Scientist: How does an antibody grip a surface crowded with lysine, arginine and histidine? That is the problem posed by this site on a TPM domain-containing protein from unclassified Candidatus Omnitrophota.

The target: MVKYLDKNSEAEVTAAIRRAEHKTSGEIRVHLRRKCKGDVFEAARKIFHKLRMHKTKHRNAVLIYVALDSRQFAVLGDRGIHEKVGDLFWKETRDKMKSLFSQARVKEAIVAGVMDAGEKLKYYFPTEKADKNELSDTITAD

The starting Fv, heavy (HC) and light (LC) chains, each numbered sequentially: VH: EVQLEQSGAELMKPGASVKISCKATGYKFTWYIIEWIKQRPGHSLEWIGEIDLFMDTEYYNEKVKGKVTFTADASSNTAYMQLSSLTSEDSAVYYCAREDRGDIYWGQGTTLTVSS VL: DIELTQSPATLSVTPGDSVSLSCRASQSVKTSLHWYQQKSHESPRLLIKYASDSISGIPSRFSGSGSGTDFTLSINSVETEDFGVYFCQQIKQAPDTFGGGTKLDIK

Computed backbone of the complex, before any changes:
């Protein structure tokens, strides 16, 4: 089980991921850990590849990476997204999540990030008829 | 047109190191994944690992950990694989391949022979 | 590691026959499986990606099906140029792995 979420919060995040993915061919994953030393984006990139998120058919996976004790997080989109939108695409998503994290509303921040990512991806990567979930787990932790 | 041109055949002694190059043309080199694959004579293909130039990450098959290093030079559009501490089991054809969204384009292969 | 078992190891056919080549995974790879053809002294050639998706420039007589653990490459009306070795590859879980191959021979 995910170490930093209680059972109800884990269920809410999982449900949010499934709802968001219903609207898009993009896949959204959440990774949790206690601490992150150094650059949070570099750490997120390493987890992104460990989870095989770069192997989706459209290169449109999104990782929400949270280091709870370090109070750091990242929203990382794959190359298929970056090709269409560029670097500033996730700023609004990060701002929303940062606001909720600053209020100690951890589960709500994660859910907001997931749902916002889903809505943003819907425009560029709408659901295809026979879309399949290519990635394994919805939430991971270390 | 995507093309991958590998360096020529190598004849090496046990214990040496070798660096195989893979020069890419016809696409934006730093946006794609380069796969490295080994094939010994009469055997199937073996995945060595990959370098994701967009994410700036590498993955190695655990079986080759400590033997293989991937690097890349964006100014020359060239990926490299270095093998160290060569043994006769390293004798094989080595391929680089550019992967994107399941599409894959192969280099011509580099034959490595390790002989006493 | 996910093992891929291909069968049969060798298949002898007459041009014009239709054939099916099997690839079975030791655990589910969903649809993250590719098929390749390799001729003697050549690089592999991608035939089918993601279990069933077609590749530009590959004859339509090649098709793929399956998901999970059981996958099939079908060749309708084999031609002389189709002889060689066929490999499946999974990309679901690192390390990527390949099947042992099926050799398609002329009868």
């Amino acid at each position: 089980m995910v170490k930093y979420l209680d059972k109800n919060s884990e269920a809410e995040v999982t449900a949010a991921i499934r709802r968001a993915e219903h609207k898009t061919s993009g896949e959204i994953r959440v990774h949790l850990r206690r601490k992150c030393k150094g650059d949070v984006f570099e750490a997120a990139r390493k987890i992104f590849h460990k989870l095989r998120m770069h192997k989706t058919k459209h290169r449109n996976a999104v990782l929400i990476y949270v280091a709870l004790d370090s109070r750091q997080f990242a929203v990382l989109g794959d190359r298929g997204i970056h090709e269409k939108v560029g670097d500033l695409f996730w700023k609004e998503t990060r701002d929303k999540m940062k606001s909720l994290f600053s209020q100690a509303r951890v589960k709500e921040a994660i859910v907001a990030g997931v749902m916002d990512a889903g809505e943003k991806l819907k425009y560029y990567f709408p659901t295809e008829k026979a879309d399949k979930n290519e990635l394994s787990d919805t939430i991971t932790a270390d | 047109e995507v093309q991958l041109e590998q360096s020529g055949a190598e004849l090496m002694k046990p214990g040496a190191s070798v660096k195989i190059s893979c020069k890419a043309t016809g696409y934006k080199f730093t946006w794609y994944i380069i796969e490295w694959i080994k094939q010994r004579p009469g055997h199937s293909l073996e995945w060595i690992g990959e370098i994701d130039l967009f994410m700036d990450t590498e993955y190695y098959n655990e079986k080759v950990k400590g033997k293989v290093t991937f690097t890349a030079d964006a100014s020359s559009n060239t990926a490299y694989m270095q093998l160290s501490s060569l043994t006769s089991e390293d004798s094989a054809v080595y391929y680089c391949a550019r992967e994107d969204r399941g599409d894959i384009y192969w280099g011509q292969g580099t034959t490595l022979t390790v002989s006493s | 590691d996910i093992e891929l078992t291909q069968s049969p190891a060798t298949l002898s056919v007459t041009p014009g026959d239709s054939v099916s080549l099997s690839c079975r995974a030791s655990q589910s790879v969903k649809t993250s499986l590719h098929w390749y053809q390799q001729k003697s002294h050549e690089s592999p050639r991608l035939l089918i990606k993601y279990a069933s998706d077609s590749i530009s420039g590959i004859p339509s007589r090649f098709s793929g099906s399956g998901s999970g653990t059981d996958f099939t490459l079908s060749i309708n009306s084999v031609e002389t140029e189709d002889f060689g070795v066929y490999f499946c590859q999974q990309i679901k879980q690192a390390p990527d792995t390949f099947g042992g191959g099926t050799k398609l021979d002329i009868k």

Colleague: Every structure and binding effect here comes from prediction, not laboratory measurement.

Scientist: The first step changes HC glutamate 50 to proline, HC aspartate 52 to asparagine and LC tyrosine 50 to leucine. Respectively, they contact target His54 and Lys55, Arg59, and Lys55 and Lys57. Is affinity lost?

Colleague: Yes, predicted affinity falls sharply, and no reliable pose emerges. Removing two salt bridges may contribute, but the mutations can't be judged separately.

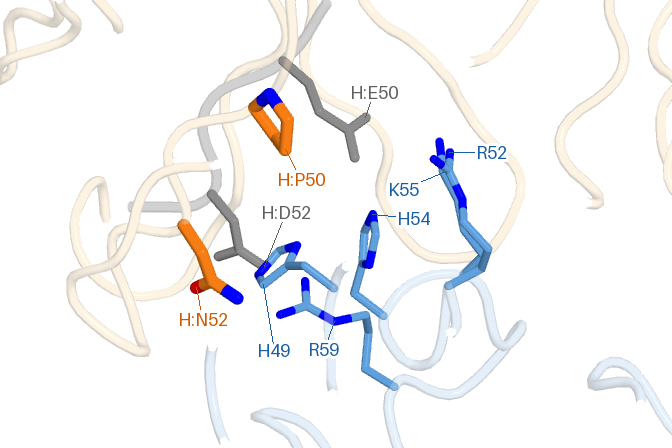
HC glutamate 50 to proline and aspartate 52 to asparagine near target His54, Lys55 and Arg59, with old side chains gray, new ones orange and target residues blue. In every panel, a dashed line is a polar contact in that particular model; the discussion ignores those that don't recur across predictions.

Scientist: HC Glu99 grazes target Lys55. Does glutamate 99 to lysine strengthen, weaken or preserve binding?

Colleague: Weakens it greatly, by this estimate. The pose becomes uncertain, plausibly because the two lysines repel.

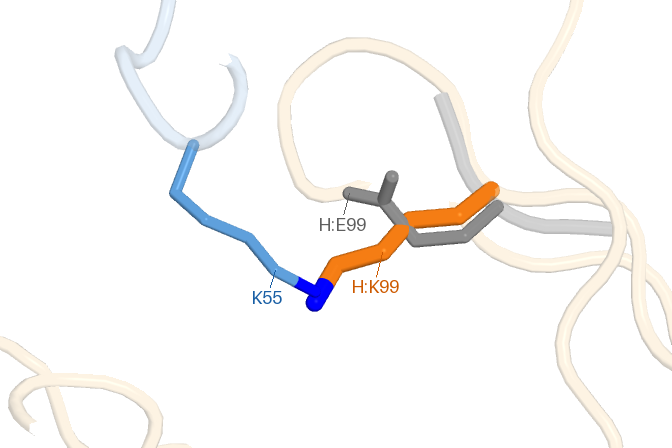
HC glutamate 99 to lysine beside target Lys55.

Scientist: Next, HC phenylalanine 54 to isoleucine and LC tyrosine 50 to asparagine. The phenylalanine rests against target Arg79 and His82; the tyrosine holds Lys55's backbone and Lys57. True or false: binding suffers.

Colleague: True, heavily, in the prediction. The pose shifts, Ile54 meets target Arg59 and Arg79, and LC Asn50 finds no stable partner. Either lost ring could matter.

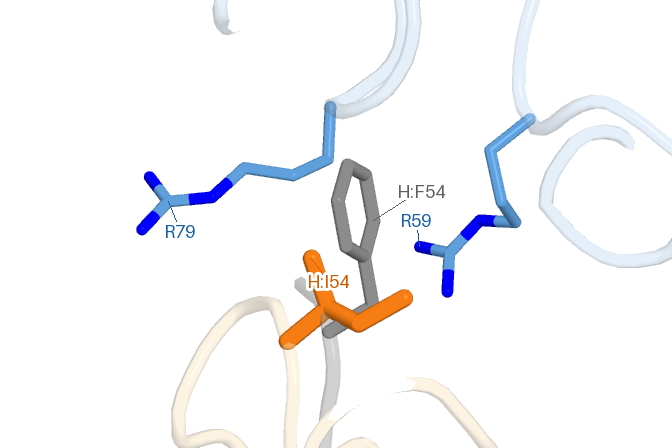
HC phenylalanine 54 to isoleucine near target Arg59 and Arg79, with the old binder overlaid on the new pose.

Scientist: Take HC phenylalanine 54 to tryptophan with HC arginine 101 to tyrosine. Arg101 touches target Lys57 through Arg59 and pairs with Glu83, but sits near Arg79. Does affinity drop?

Colleague: No, predicted affinity rises, and this becomes the working design. Trp54 adds target Asp78 to the old ring's contacts. Tyr101 lies against target Thr56 and Lys57 and hydrogen-bonds to Glu134. A broader ring and less repulsion may both help.

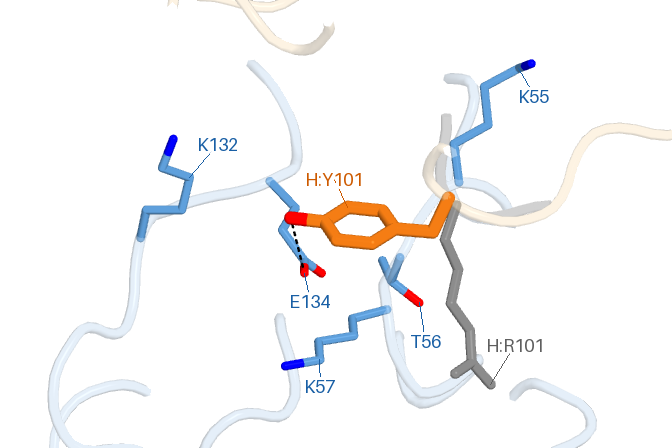
HC arginine 101 to tyrosine near target Thr56, Lys57 and Glu134, with the old binder overlaid on the new pose.

Scientist: What is your estimate for HC aspartate 56 to asparagine, HC tyrosine 101 to phenylalanine and LC aspartate 96 to serine? Asp56 skims target Arg45, Tyr101 bonds to Glu134, and Asp96 pairs with Arg52.

Colleague: Much weaker predicted binding, with no dependable pose. Two negative charges and a hydroxyl vanish together, so the cause is unresolved.

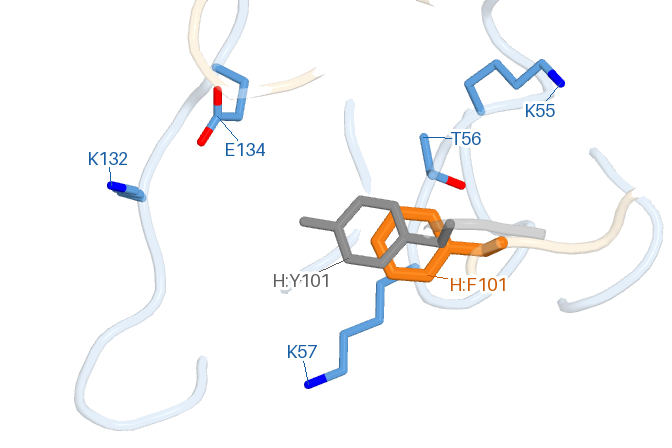
HC tyrosine 101 to phenylalanine near target Lys57 and Glu134.

Scientist: LC Gln93 brushes target Lys50 and Arg52. True or false: with glutamine 93 to lysine, the binder falls behind the working design.

Colleague: True, it is predicted to bind less well. Lys93 only grazes Arg52, while neighboring LC Ala94 loses its backbone hydrogen bond to target Lys50, which may explain the decline.

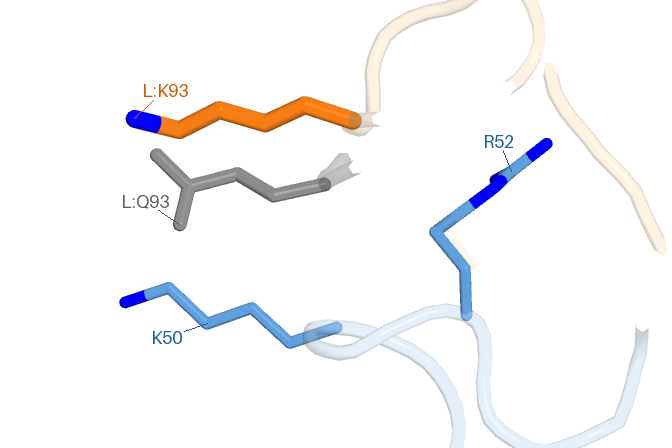
LC glutamine 93 to lysine near target Lys50 and Arg52.

Scientist: HC Asp52 hydrogen-bonds to target His49 and forms a salt bridge with Arg59. Does aspartate 52 to tyrosine cost affinity?

Colleague: No, computed affinity improves, and the mutation is kept. Tyr52 packs against target His49, His54 and Asp78, and hydrogen-bonds to Arg59 and Asp78. That wider contact apparently outweighs the salt bridge.

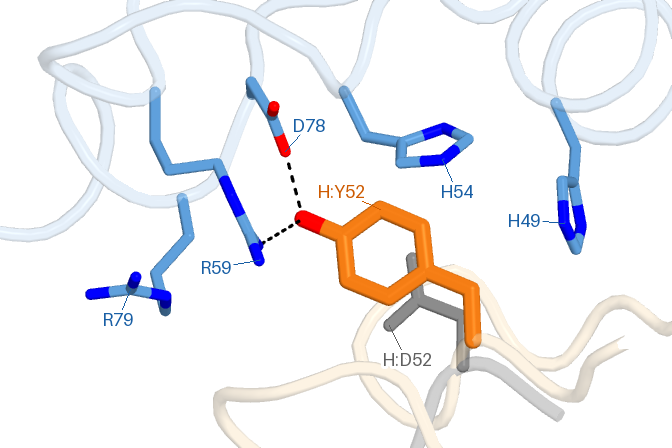
HC aspartate 52 to tyrosine among target His49, His54, Arg59 and Asp78.

Scientist: In this background, LC Gln93 grazes only target Arg52. How would you rate glutamine 93 to lysine now?

Colleague: It preserves binding, by this estimate, and isn't adopted. The contact stays marginal, so the earlier penalty seems to depend on the surroundings.

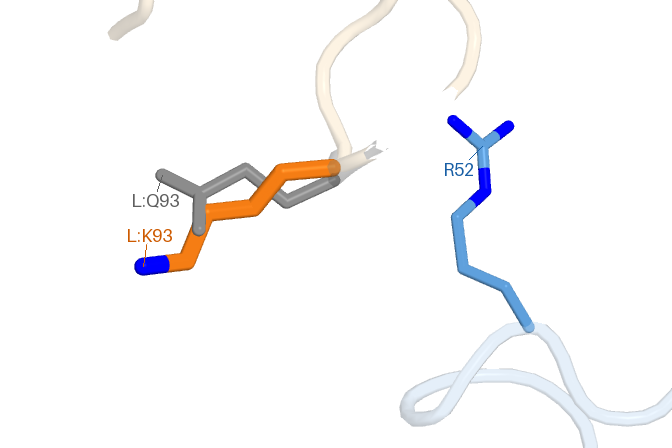
LC glutamine 93 to lysine beside target Arg52.

Scientist: LC Ile91 leans on target Lys55 and makes a backbone hydrogen bond to Arg52. True or false: isoleucine 91 to glutamine weakens binding.

Colleague: False; predicted binding is about the same, and isoleucine stays. Gln91 loses the packing but keeps the backbone bond, which probably tolerates either side chain.

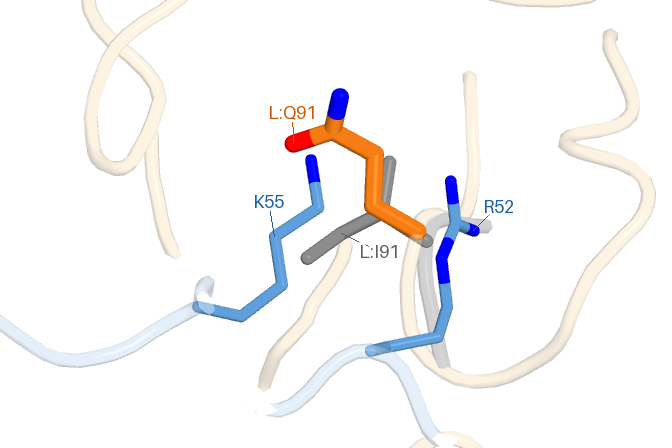
LC isoleucine 91 to glutamine near target Arg52 and Lys55.

Scientist: Consider HC glutamate 50 to glycine with HC tyrosine 101 to aspartate. Glu50 now engages target His49, His54 and Arg52, while Tyr101 covers Thr56 and Lys57. Is affinity lost?

Colleague: Yes, a great deal in the prediction, and the pose is unreliable. Stripping a polar network and an aromatic surface could each be responsible.

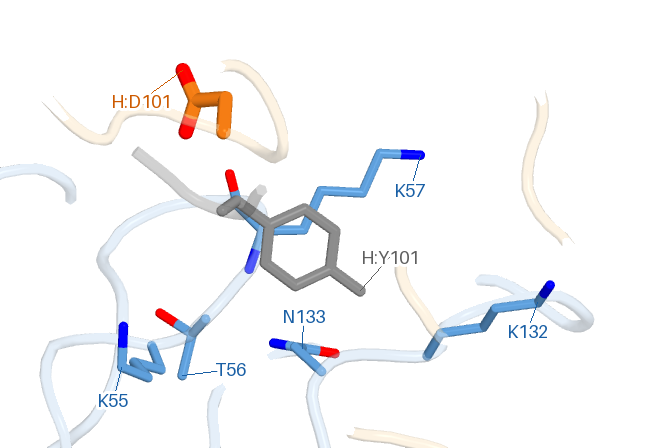
HC tyrosine 101 to aspartate near target Thr56 and Lys57, with the variant overlaid on the earlier pose.

Scientist: HC Thr57 nestles against target Arg45, Lys46 and His49, hydrogen-bonding to the histidine. Your estimate for threonine 57 to aspartate?

Colleague: Far weaker predicted binding. Asp57 forms a salt bridge with Lys46 but gives up Arg45 and His49. Fit seems to matter more here than complementary charge.

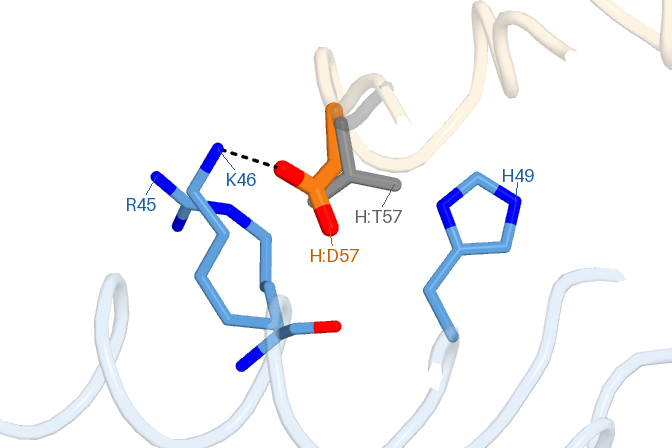
HC threonine 57 to aspartate beside target Arg45, Lys46 and His49.

Scientist: Now, on HC, isoleucine 33 to threonine, isoleucine 51 to aspartate and tyrosine 52 to asparagine. Ile33 touches target His54, Ile51 skims His49, and Tyr52 spans both histidines, Arg59 and Asp78. True or false: binding weakens.

Colleague: False; it is predicted to bind better, and all three carry forward. Thr33 and Asp51 hardly touch the target, and Asn52 retains only His49. Meanwhile HC Glu35 and Glu50 regain salt bridges to target Lys55. Smaller neighbors may let them settle, but no single mutation can be credited.

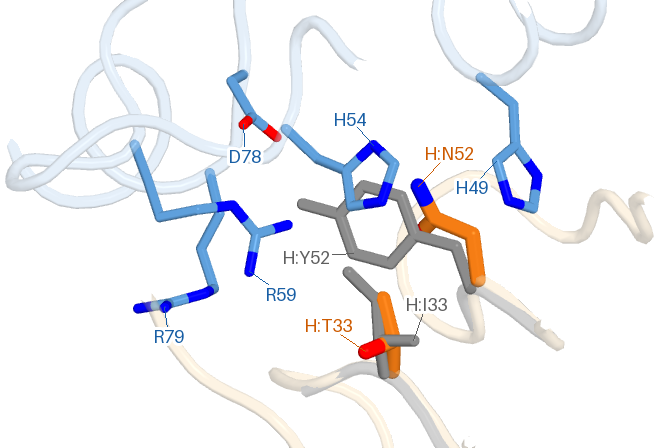
HC tyrosine 52 to asparagine and isoleucine 33 to threonine near target His49 and His54.

Scientist: HC Tyr101 lies along target Lys55 through Lys57 and bonds to Glu134. Does reverting it, tyrosine 101 to arginine, sacrifice affinity?

Colleague: Yes, predicted affinity plunges. Arg101 recovers the salt bridge with target Glu83 but abandons Glu134 and crowds Arg79, probably meeting repulsion. This isolates tyrosine's advantage over arginine.

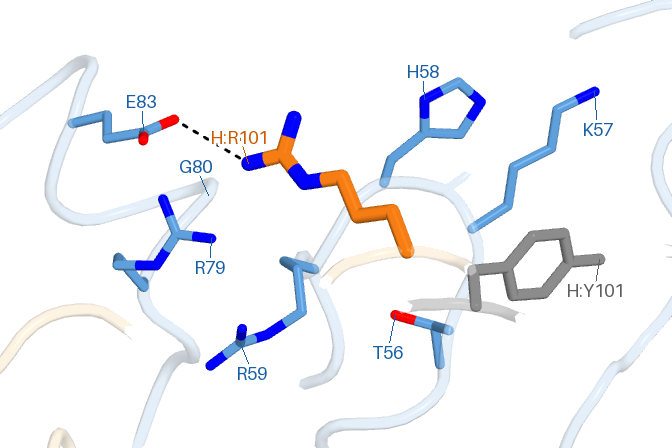
HC tyrosine 101 to arginine near target Lys57, Arg59, Arg79 and Glu83.

Scientist: LC Gln93 still just brushes target Arg52. Would glutamine 93 to aspartate strengthen, weaken or preserve binding?

Colleague: Preserve it, by this estimate, so glutamine remains. Asp93 forms no salt bridge, and is perhaps too peripheral to exploit the arginine.

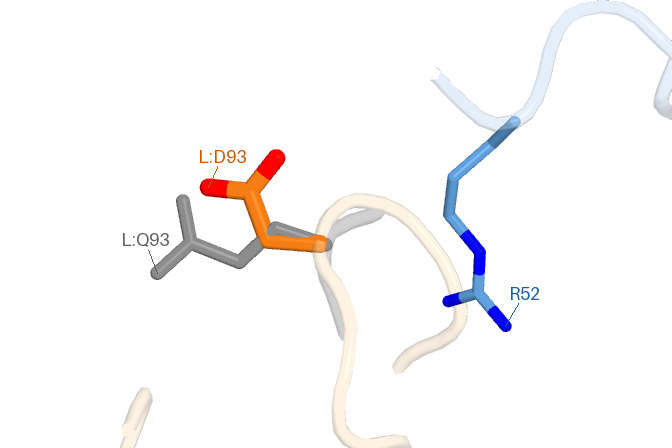
LC glutamine 93 to aspartate beside target Arg52.

Scientist: Take HC threonine 57 to lysine with LC lysine 92 to glycine. Thr57 holds target Arg45, Lys46 and His49; Lys92 grazes Arg52 and Ser136. True or false: binding deteriorates.

Colleague: True, by a wide predicted margin. HC Lys57 reaches target Glu42 but loses Arg45 and the His49 hydrogen bond, and HC Met55 loses its backbone bond to Arg45. That echoes the aspartate result, though LC Gly92, which only skims Arg52, could contribute.

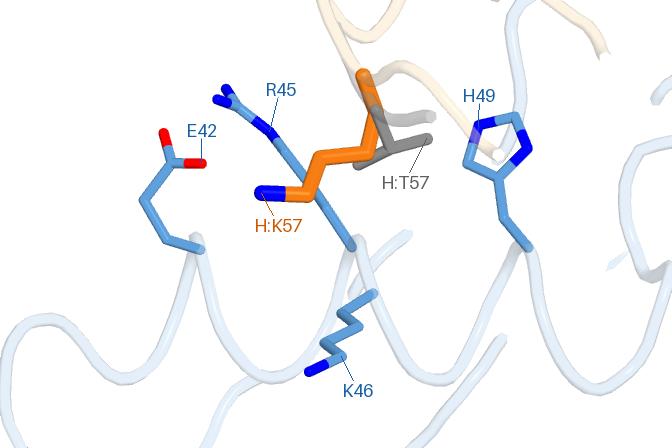
HC threonine 57 to lysine near target Glu42, Arg45, Lys46 and His49.

Scientist: Which design comes out best?

Colleague: The one with HC Thr33, Asp51, Asn52, Trp54 and Tyr101 and an unchanged LC. It is predicted to bind far better than the start, with a confident interface.

Its sequence: VH: EVQLEQSGAELMKPGASVKISCKATGYKFTWYTIEWIKQRPGHSLEWIGEDNLWMDTEYYNEKVKGKVTFTADASSNTAYMQLSSLTSEDSAVYYCAREDYGDIYWGQGTTLTVSS VL: DIELTQSPATLSVTPGDSVSLSCRASQSVKTSLHWYQQKSHESPRLLIKYASDSISGIPSRFSGSGSGTDFTLSINSVETEDFGVYFCQQIKQAPDTFGGGTKLDIK

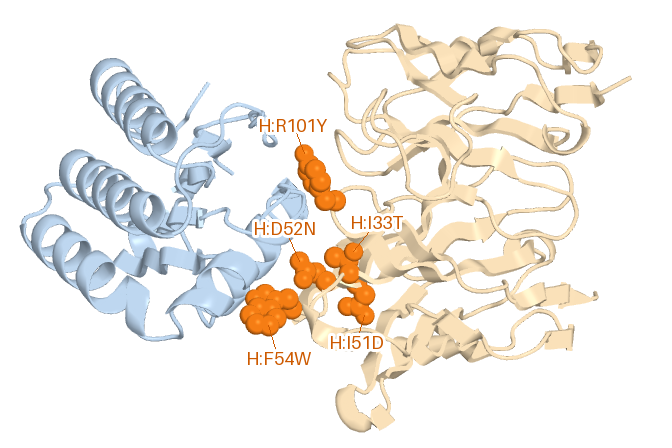
The final complex, target pale blue and binder pale orange, with side chains that differ from the start as orange spheres.

Scientist: So what does this target want?

Colleague: The predictions favor well-placed acids: HC Glu35, Glu50 and Glu99 around target Lys55, and LC Asp96 at target Arg52. They favor aromatics too, with HC Trp31 and Trp54 against target Arg79, and HC Tyr101 along target Lys55 through Lys57, reaching Glu134. On the helix bearing target Arg45 and His49, HC Met55 supplies packing and HC Thr57 a small hydrogen-bonding side chain. HC 52 accommodates neutral residues, depending on its neighbors, while LC 91 and 93 offer no gain in the variants tried. Avoid positive charge at HC 99 and 101, and don't trade HC Thr57's close fit for a salt bridge.